# Side-chain swaps in a minibinder against ribosomal protein uL24

The target is the bacterial large ribosomal subunit protein uL24.

Target sequence: MPRFIRTKNVNEHAVKTKVKRGDEVVVLAGKEKGRRGKVVSVDSKTMKCIVEGLNEYKKHVKSQPGGQPGGIITIAMPIHLSNVMVIDKTTGKPTRVGRRWVNDRWLRYAKVSDQLIDSE

Starting minibinder: EPDQDLDNEEAVDLTTDVFGDIIEMYEEGISEKEIKRRIIEKYKNNKQFRKHYRFFMRRVKSVMEWLEEQ

Computed backbone of the complex, before any changes:
């Protein structure tokens, strides 16, 4: 008889993309084409990511009576995942990402170097 | 026609495979024309590739331009 084994982790593992927080990526299309940066966050519902230092603009926020003080904030705009490619740290080259079964879980690896991206 | 963002995970995952193929063929000295032909032949039966064909052809051009600038 088969049994269901449930994890107790909800919402924490919603990201299903090959690109994850902490990856270095290069932008291959769009406004930031040719630039590189570290992924700060990934939104798997919109298929977009925030890359440190890329696609940023400044926004002036006005003071309001009884509210927060005004100022200038920096807002990083999302970059679509279809415009980026993961950089393999071992070779410094853009790489396709595969999944490999290691220690009872799927880990990502860089196809260009056959090296794991994820930590065990 | 306006360029659209892909809205499904399978199509987004395919872009990475296509980009990798382009880079490998470029490093082998294969021309852009032949790269396009090989990409089409390889992925012609892929549902997401066929659905988003214009998107992928634009991305072939974009990646080739980037590679030539390196």
């Amino acid at each position: 008889m088969p049994r269901f084994i449930r994890t107790k982790n909800v919402n924490e593992h919603a990201v299903k993309t090959k690109v994850k927080r902490g990856d270095e990526v290069v932008v291959l299309a769009g406004k930031e084409k040719g630039r590189r940066g570290k992924v700060v966050s990934v939104d798997s519902k919109t298929m977009k990511c925030i890359v440190e230092g890329l696609n940023e603009y400044k926004k002036h926020v006005k003071s309001q009576p009884g509210g927060q003080p005004g100022g200038i904030i920096t807002i990083a705009m999302p970059i679509h995942l279809s415009n980026v490619m993961v950089i393999d740290k071992t070779t410094g080259k853009p790489t396709r990402v595969g999944r490999r079964w290691v220690n009872d879980r799927w880990l990502r690896y860089a196809k260009v170097s056959d090296q794991l991206i994820d930590s065990e | 026609e306006p360029d659209q963002d892909l809205d499904n995970e399978e199509a987004v995952d395919l872009t990475t495979d296509v980009f990798g193929d382009i880079i490998e063929m470029y490093e082998e000295g294969i021309s852009e024309k032949e790269i396009k032909r090989r990409i089409i032949e390889k992925y012609k039966n892929n549902k997401q590739f066929r659905k988003h064909y214009r998107f992928f052809m634009r991305r072939v051009k974009s990646v080739m331009e980037w590679l030539e600038e390196q």

All structures and binding outcomes described here are computational predictions, and none comes from an assay.

## Trial 1: D13S

D13, in the binder's first helix, only grazes target K18. With D13S, the predicted interaction is undisturbed. Serine grazes the same lysine, which suggests that the negative charge contributes little. The starting design remains the parent, the best design so far and the basis for the next swap.

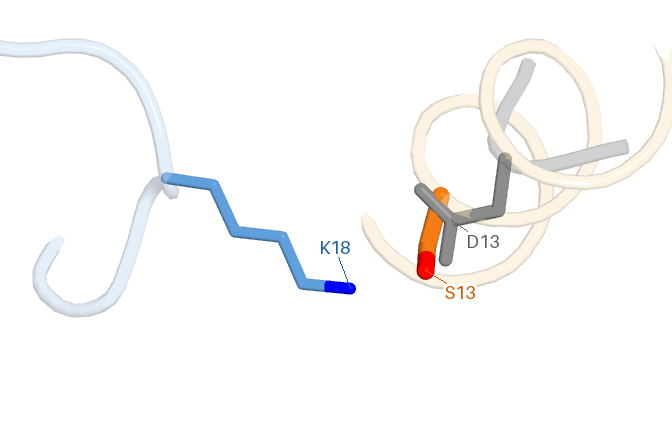
D13S beside target K18, with the old side chain gray, the new one orange and target residues blue, as in all the close-ups. The close-ups each come from a single predicted structure, whose polar contacts are dashed; the text follows the consensus of the predictions, so the two can differ.

## Trial 2: E9M

Binder E9, a turn earlier in that helix, lies against target K16 and M47. The takeaway for E9M is that predicted binding improves. Methionine keeps the contact with M47 and gives up K16. A nonpolar side chain probably suits the greasy M47 better than a carboxylate, which is costly to shield from water. E9M is carried forward.

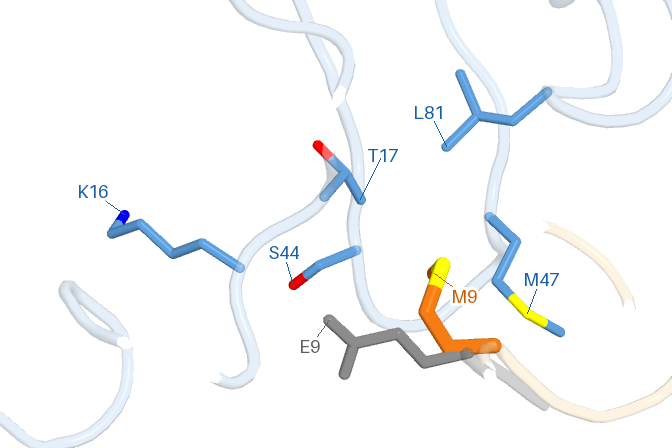
E9M with target K16, T17, S44, M47 and L81.

## Trial 3: I23F

Farther along the first helix, binder I23 rests on target M85 and P94. Modelled binding after I23F is far worse than that of the parent. The ring reaches target K93 and P94 but leaves M85. Elsewhere, binder F55 gains contact with target S82 while T15 loses it, and binder D5 and S62 lose their salt bridge to target K48 and backbone hydrogen bond to K33, respectively. Such scattered changes suggest that the bulky ring shifts how the binder sits. I23 stays.

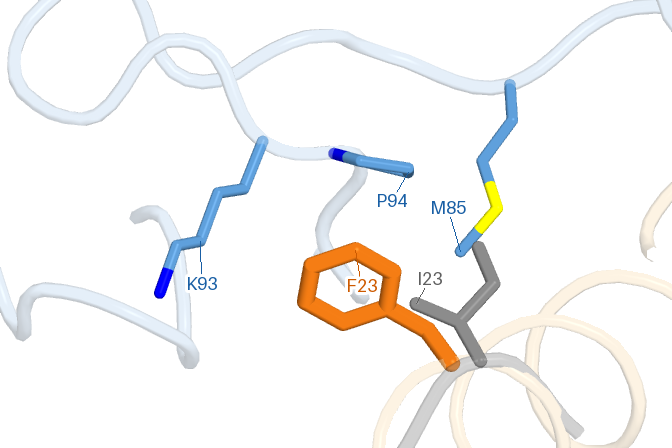
I23F with target M85, K93 and P94.

## Trial 4: G20A

Binder G20, also in the first helix, makes only glancing contact with target M85 and R96. After G20A, the predicted affinity for the target is higher. The added methyl group sits against R96, although binder D21 loses its salt bridge to that arginine. Alanine may both fill a small gap and steady the helix, since it favors helical structure much more than glycine does. The parent now carries E9M+G20A.

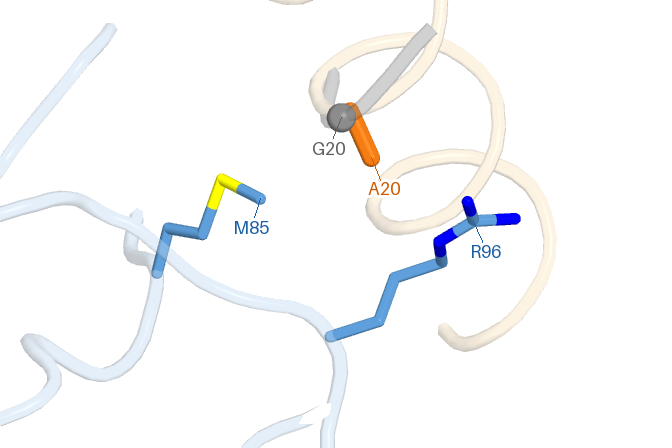
G20A with target M85 and R96.

## Trial 5: R59K

R59, in the binder's third helix, leans on target A29 and hydrogen-bonds to N83. If R59K is applied, binding is expected to stay flat. Lysine preserves both interactions, while binder T16 gains contact with target M85 and binder W66 loses P94. Either long, positively charged hydrogen-bond donor appears to serve here. The parent keeps arginine.

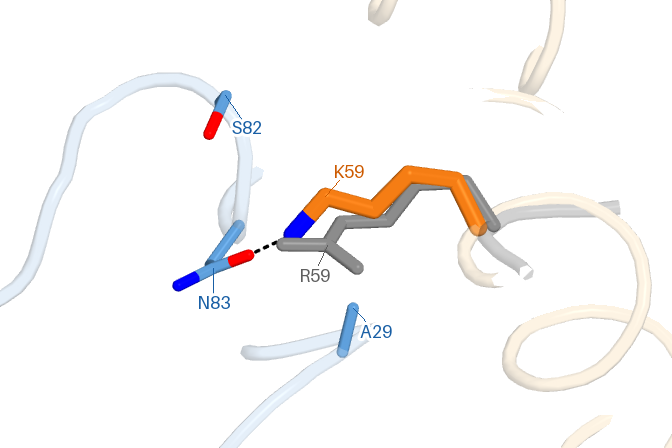
R59K with target A29, S82 and N83.

## Trial 6: I23V

I23V shortens the binder side chain that rests on target M85 and P94. Per the model, it probably lowers affinity by a wide margin. Valine hardly reaches M85 and no longer meets P94. Binder S62 also loses a hydrogen bond to target K33, and binder F55 again settles against S82. Since both a larger and a smaller residue fare badly, the site seems to demand a close match in shape. The swap is dropped.

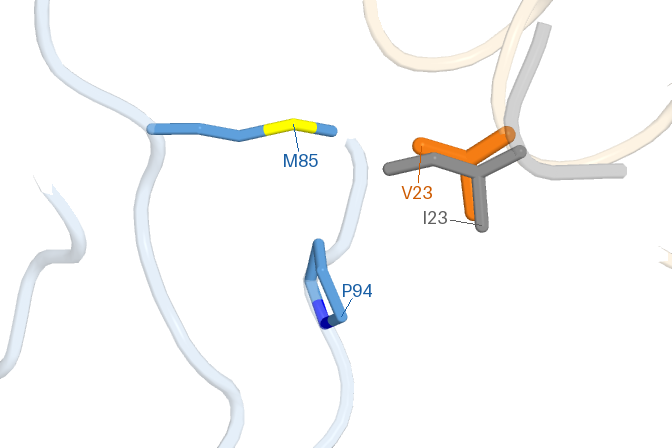
I23V with target M85 and P94.

## Trial 7: F55Y

Binder F55, in the third helix, just brushes target S82. Due to F55Y, the predicted interaction is undermined. The new hydroxyl forms a hydrogen bond to S82, so the contacts alone do not explain the decline. One possibility is that this bond fails to repay the cost of stripping water from the hydroxyl. F55 is retained.

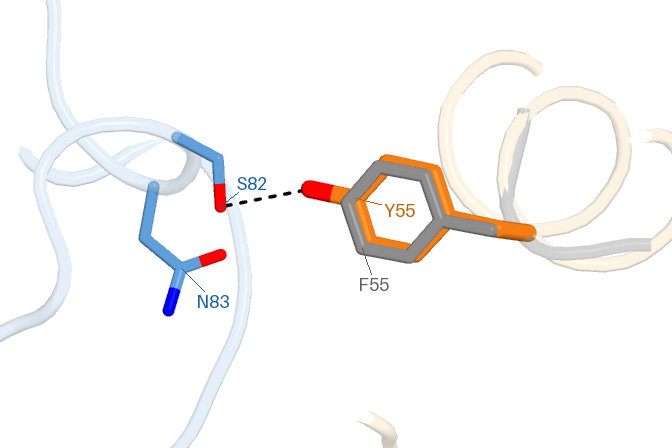
F55Y with target S82 and N83.

## Trial 8: M9I

In the parent, binder M9 lies against target T17 and M47. For M9I, the prediction is that binding holds steady. Isoleucine keeps M47 and trades T17 for target V15, while binder V12 also comes to touch M47. This supports the idea that position 9 benefits from nonpolar character more than from a particular shape. The parent keeps methionine.

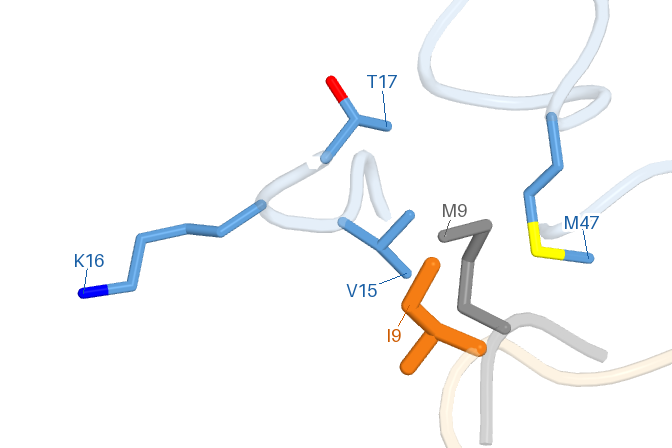
M9I with target V15, K16, T17 and M47.

## Trial 9: I23A

I23A cuts the binder's isoleucine, seated on target M85 and P94, back to a methyl group. The variant's computed binding is far worse than the parent's. Alanine touches P94 but not M85. Binder D17 and D21 gain salt bridges to target K18 and R96, and binder T16 meets K18. However, binder V12 and T15 leave target S82, and binder D5 loses its bridge to K48. The new charge pairs apparently cannot make up for a poorly filled hydrophobic site, and I23 stays.

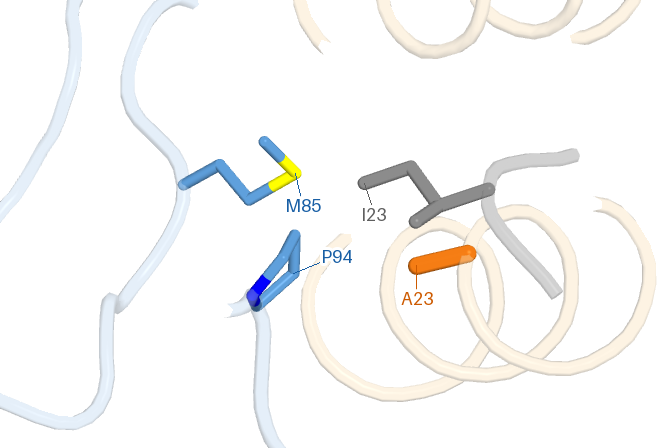
I23A with target M85 and P94.

## Trial 10: E27Q

Binder E27, late in the first helix, has only a faint contact with target K93. After E27Q, the modelled affinity is about the same. Glutamine makes no lasting contact with the target, so the glutamate's attraction to the lysine is probably marginal. The parent is unchanged.

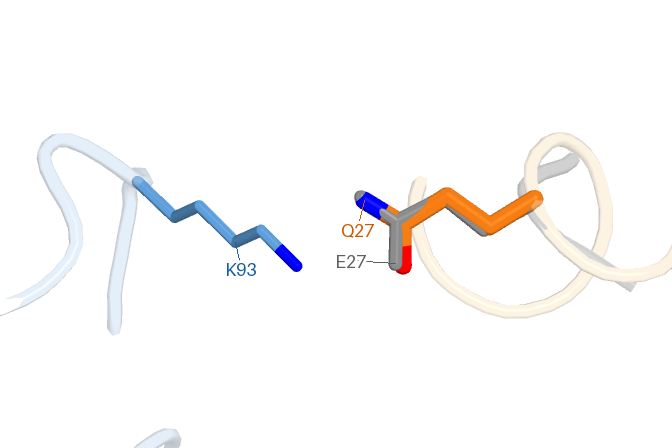
E27Q with target K93.

## Trial 11: R59E

R59E reverses the charge of the binder residue that lies on target A29 and hydrogen-bonds to N83. With this swap, binding is predicted to go down sharply. The variant has no reliable bound structure, so its contacts cannot be read. Glutamate is shorter than arginine or lysine, oppositely charged and unable to donate a side-chain hydrogen bond, and any of these differences could be responsible. R59 is kept.

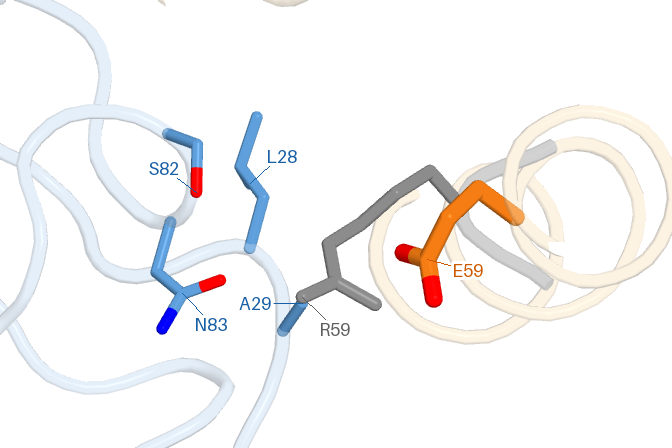
R59E, with the variant laid onto the parent's pose, beside target L28, A29, S82 and N83.

## Trial 12: L6F

L6, in the loop before the binder's first helix, makes a backbone hydrogen bond to target H80. According to the model, L6F probably lowers affinity. The bond disappears and the ring lies against target S82, while binder V12 loses contact with S82 and binder V63 with L28. The large ring may intrude where the first helix meets the target, though the contacts do not settle the cause. The swap is not adopted.

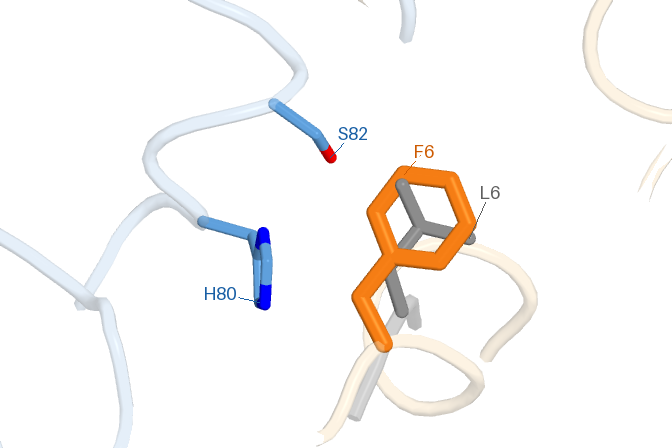
L6F with target H80 and S82.

## Trial 13: D5E

In the same loop, binder D5 forms a salt bridge with target K48 and rests against H80. D5E leaves the predicted interaction undisturbed. Glutamate keeps both contacts, presumably because the loop and the flexible lysine can accommodate an extra methylene group. The parent retains aspartate.

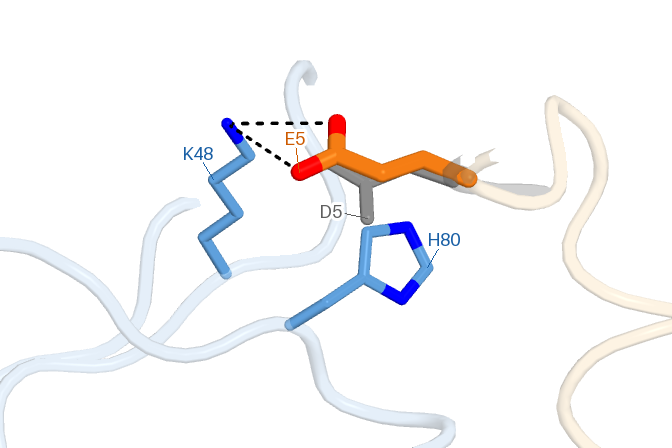
D5E with target K48 and H80.

## Trial 14: V12L

Binder V12, in the first helix, sits against target L81 and S82. The takeaway for V12L is that computed binding deteriorates. Leucine keeps both neighbors and adds target M47, and binder M9 gains contact with target K16. The extra contacts do not account for the result, but the larger side chain may crowd a spot that valine already fills. V12 stays.

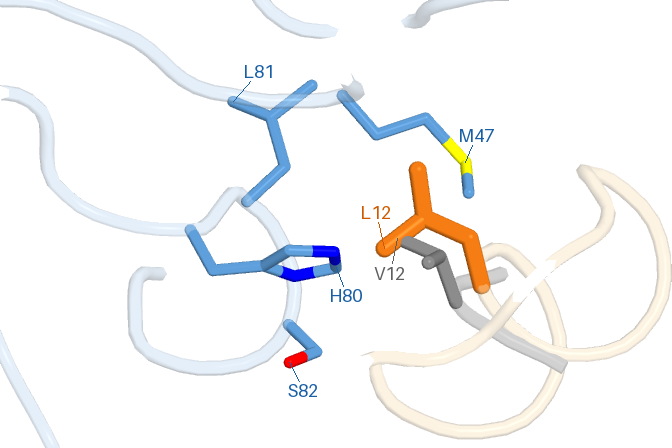
V12L with target M47, H80, L81 and S82.

## Trial 15: F19M

Binder F19, midway along the first helix, covers the hydrophobic target residues L28 and M85. Predicted binding after F19M is better than that of the parent. Methionine holds both contacts, and binder R59 gains a hydrogen bond to the backbone of target S82, although binder V63 loses contact with L28. A slimmer, flexible chain may follow this surface better than a rigid ring and let R59 settle closer. The parent becomes E9M+F19M+G20A.

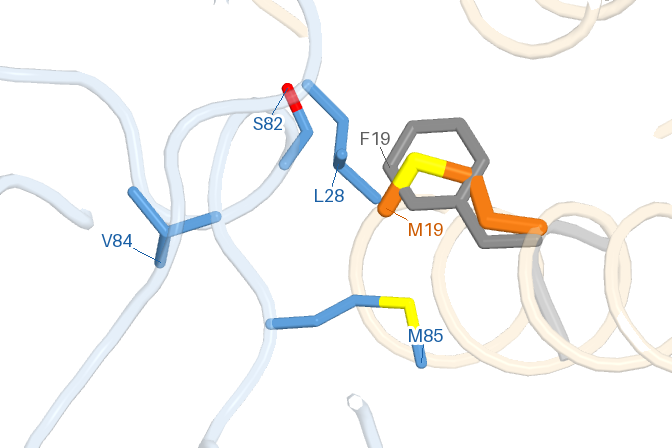
F19M with target L28, S82, V84 and M85.

## Trial 16: E24Q

Binder E24, in the first helix, forms a salt bridge with target R96. After E24Q, the expected affinity is essentially the same. Glutamine has no persistent target contact, so the bridge seems dispensable, as charge pairs exposed to water often are. The parent keeps E24.

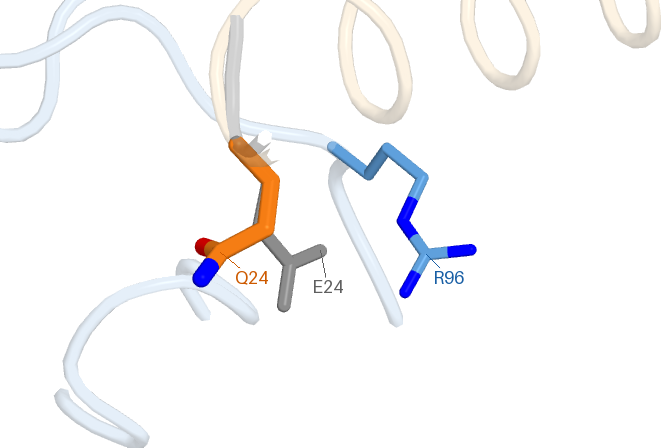
E24Q with target R96.

## Trial 17: L6I

L6I places a branched isomer of leucine at the binder loop position whose backbone bonds to target H80. If it is applied, modelled binding stays flat. Isoleucine keeps the hydrogen bond and also lies against H80. Binder V12 exchanges target S82 for M47, and binder T16 leaves R96. A residue of the same size seems to fit with only offsetting adjustments, and L6 is retained.

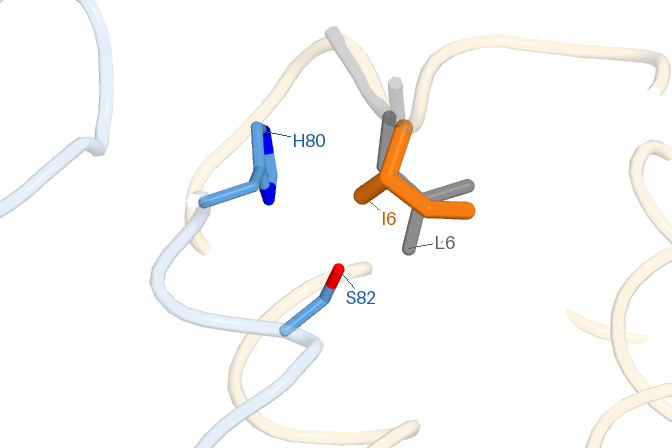
L6I with target H80 and S82.

## Trial 18: L6H

L6H puts a polar ring in place of the same binder leucine, with its backbone bond to target H80. Per the model, it probably does not alter affinity. Histidine loses that bond and merely skims target V15. Binder D5 loses K48 and H80, and T16 loses R96, while binder V12 gains target M47 and D13 forms a salt bridge with K18.

The loop's contacts therefore look replaceable, and loss of the H80 bond alone is unlikely to explain L6F. Phenylalanine's bulk against S82 remains a possible cause. The parent is unchanged.

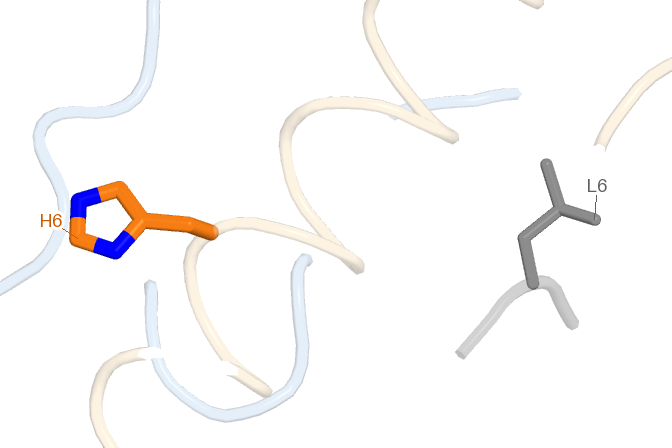
L6H, with the parent laid onto the variant's pose and no target residue near enough to be drawn.

## Trial 19: E27Y

E27Y introduces an aromatic ring where the binder's glutamate only grazes target K93. The predicted interaction is undisturbed by the swap. Like glutamine, tyrosine finds no stable partner on the target, which suggests that position 27 lies outside the working interface. The swap is not carried forward.

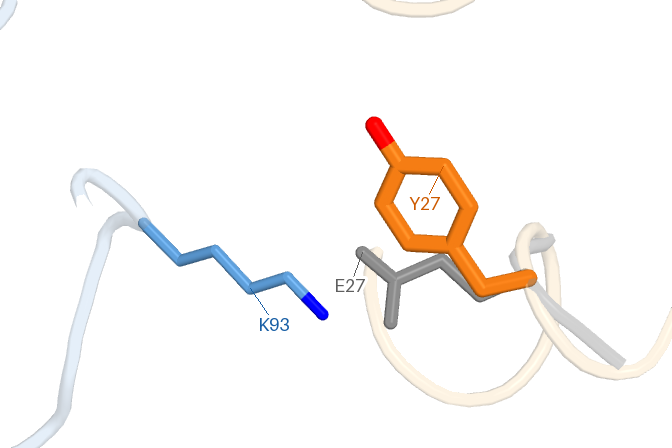
E27Y with target K93.

## The final design

The best design overall is E9M+F19M+G20A. It is predicted to bind far better than the starting minibinder, and its interface is modelled with confidence.

Final sequence: EPDQDLDNMEAVDLTTDVMADIIEMYEEGISEKEIKRRIIEKYKNNKQFRKHYRFFMRRVKSVMEWLEEQ

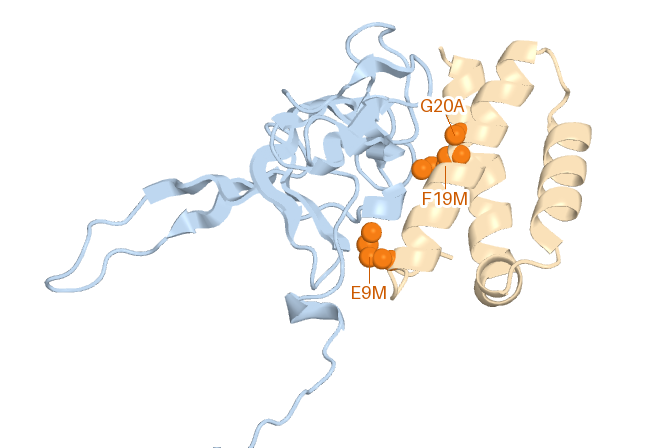
The whole final complex, with the target pale blue, the binder pale orange and the side chains that differ from the start as orange spheres.

## What uL24 wants from a binder

The predictions favor closely fitted nonpolar side chains along the binder's first helix. Methionine or isoleucine suits position 9 against target M47, and valine suits position 12 against L81 and S82. Methionine is preferred at 19 over target L28 and M85, and alanine at 20 against R96. Position 23, beside target P94, appears especially exacting, with isoleucine far ahead of every alternative tried.

On the binder's third helix, the predictions favor arginine or lysine at 59, next to target A29 and N83. Binder S62 and E65 bond to target K33, and binder W66 covers V26, L28 and P94, but these positions were not varied, so their preferences are unknown.

The modelled outcomes argue against glutamate at binder position 59, larger or smaller residues at 23, leucine at 12, phenylalanine at 6 and tyrosine at 55. Binder positions 5, 13, 24 and 27 tolerate the swaps tried without benefit. Overall, the predictions reward a good fit to the target's hydrophobic surface more than additional contacts or peripheral salt bridges.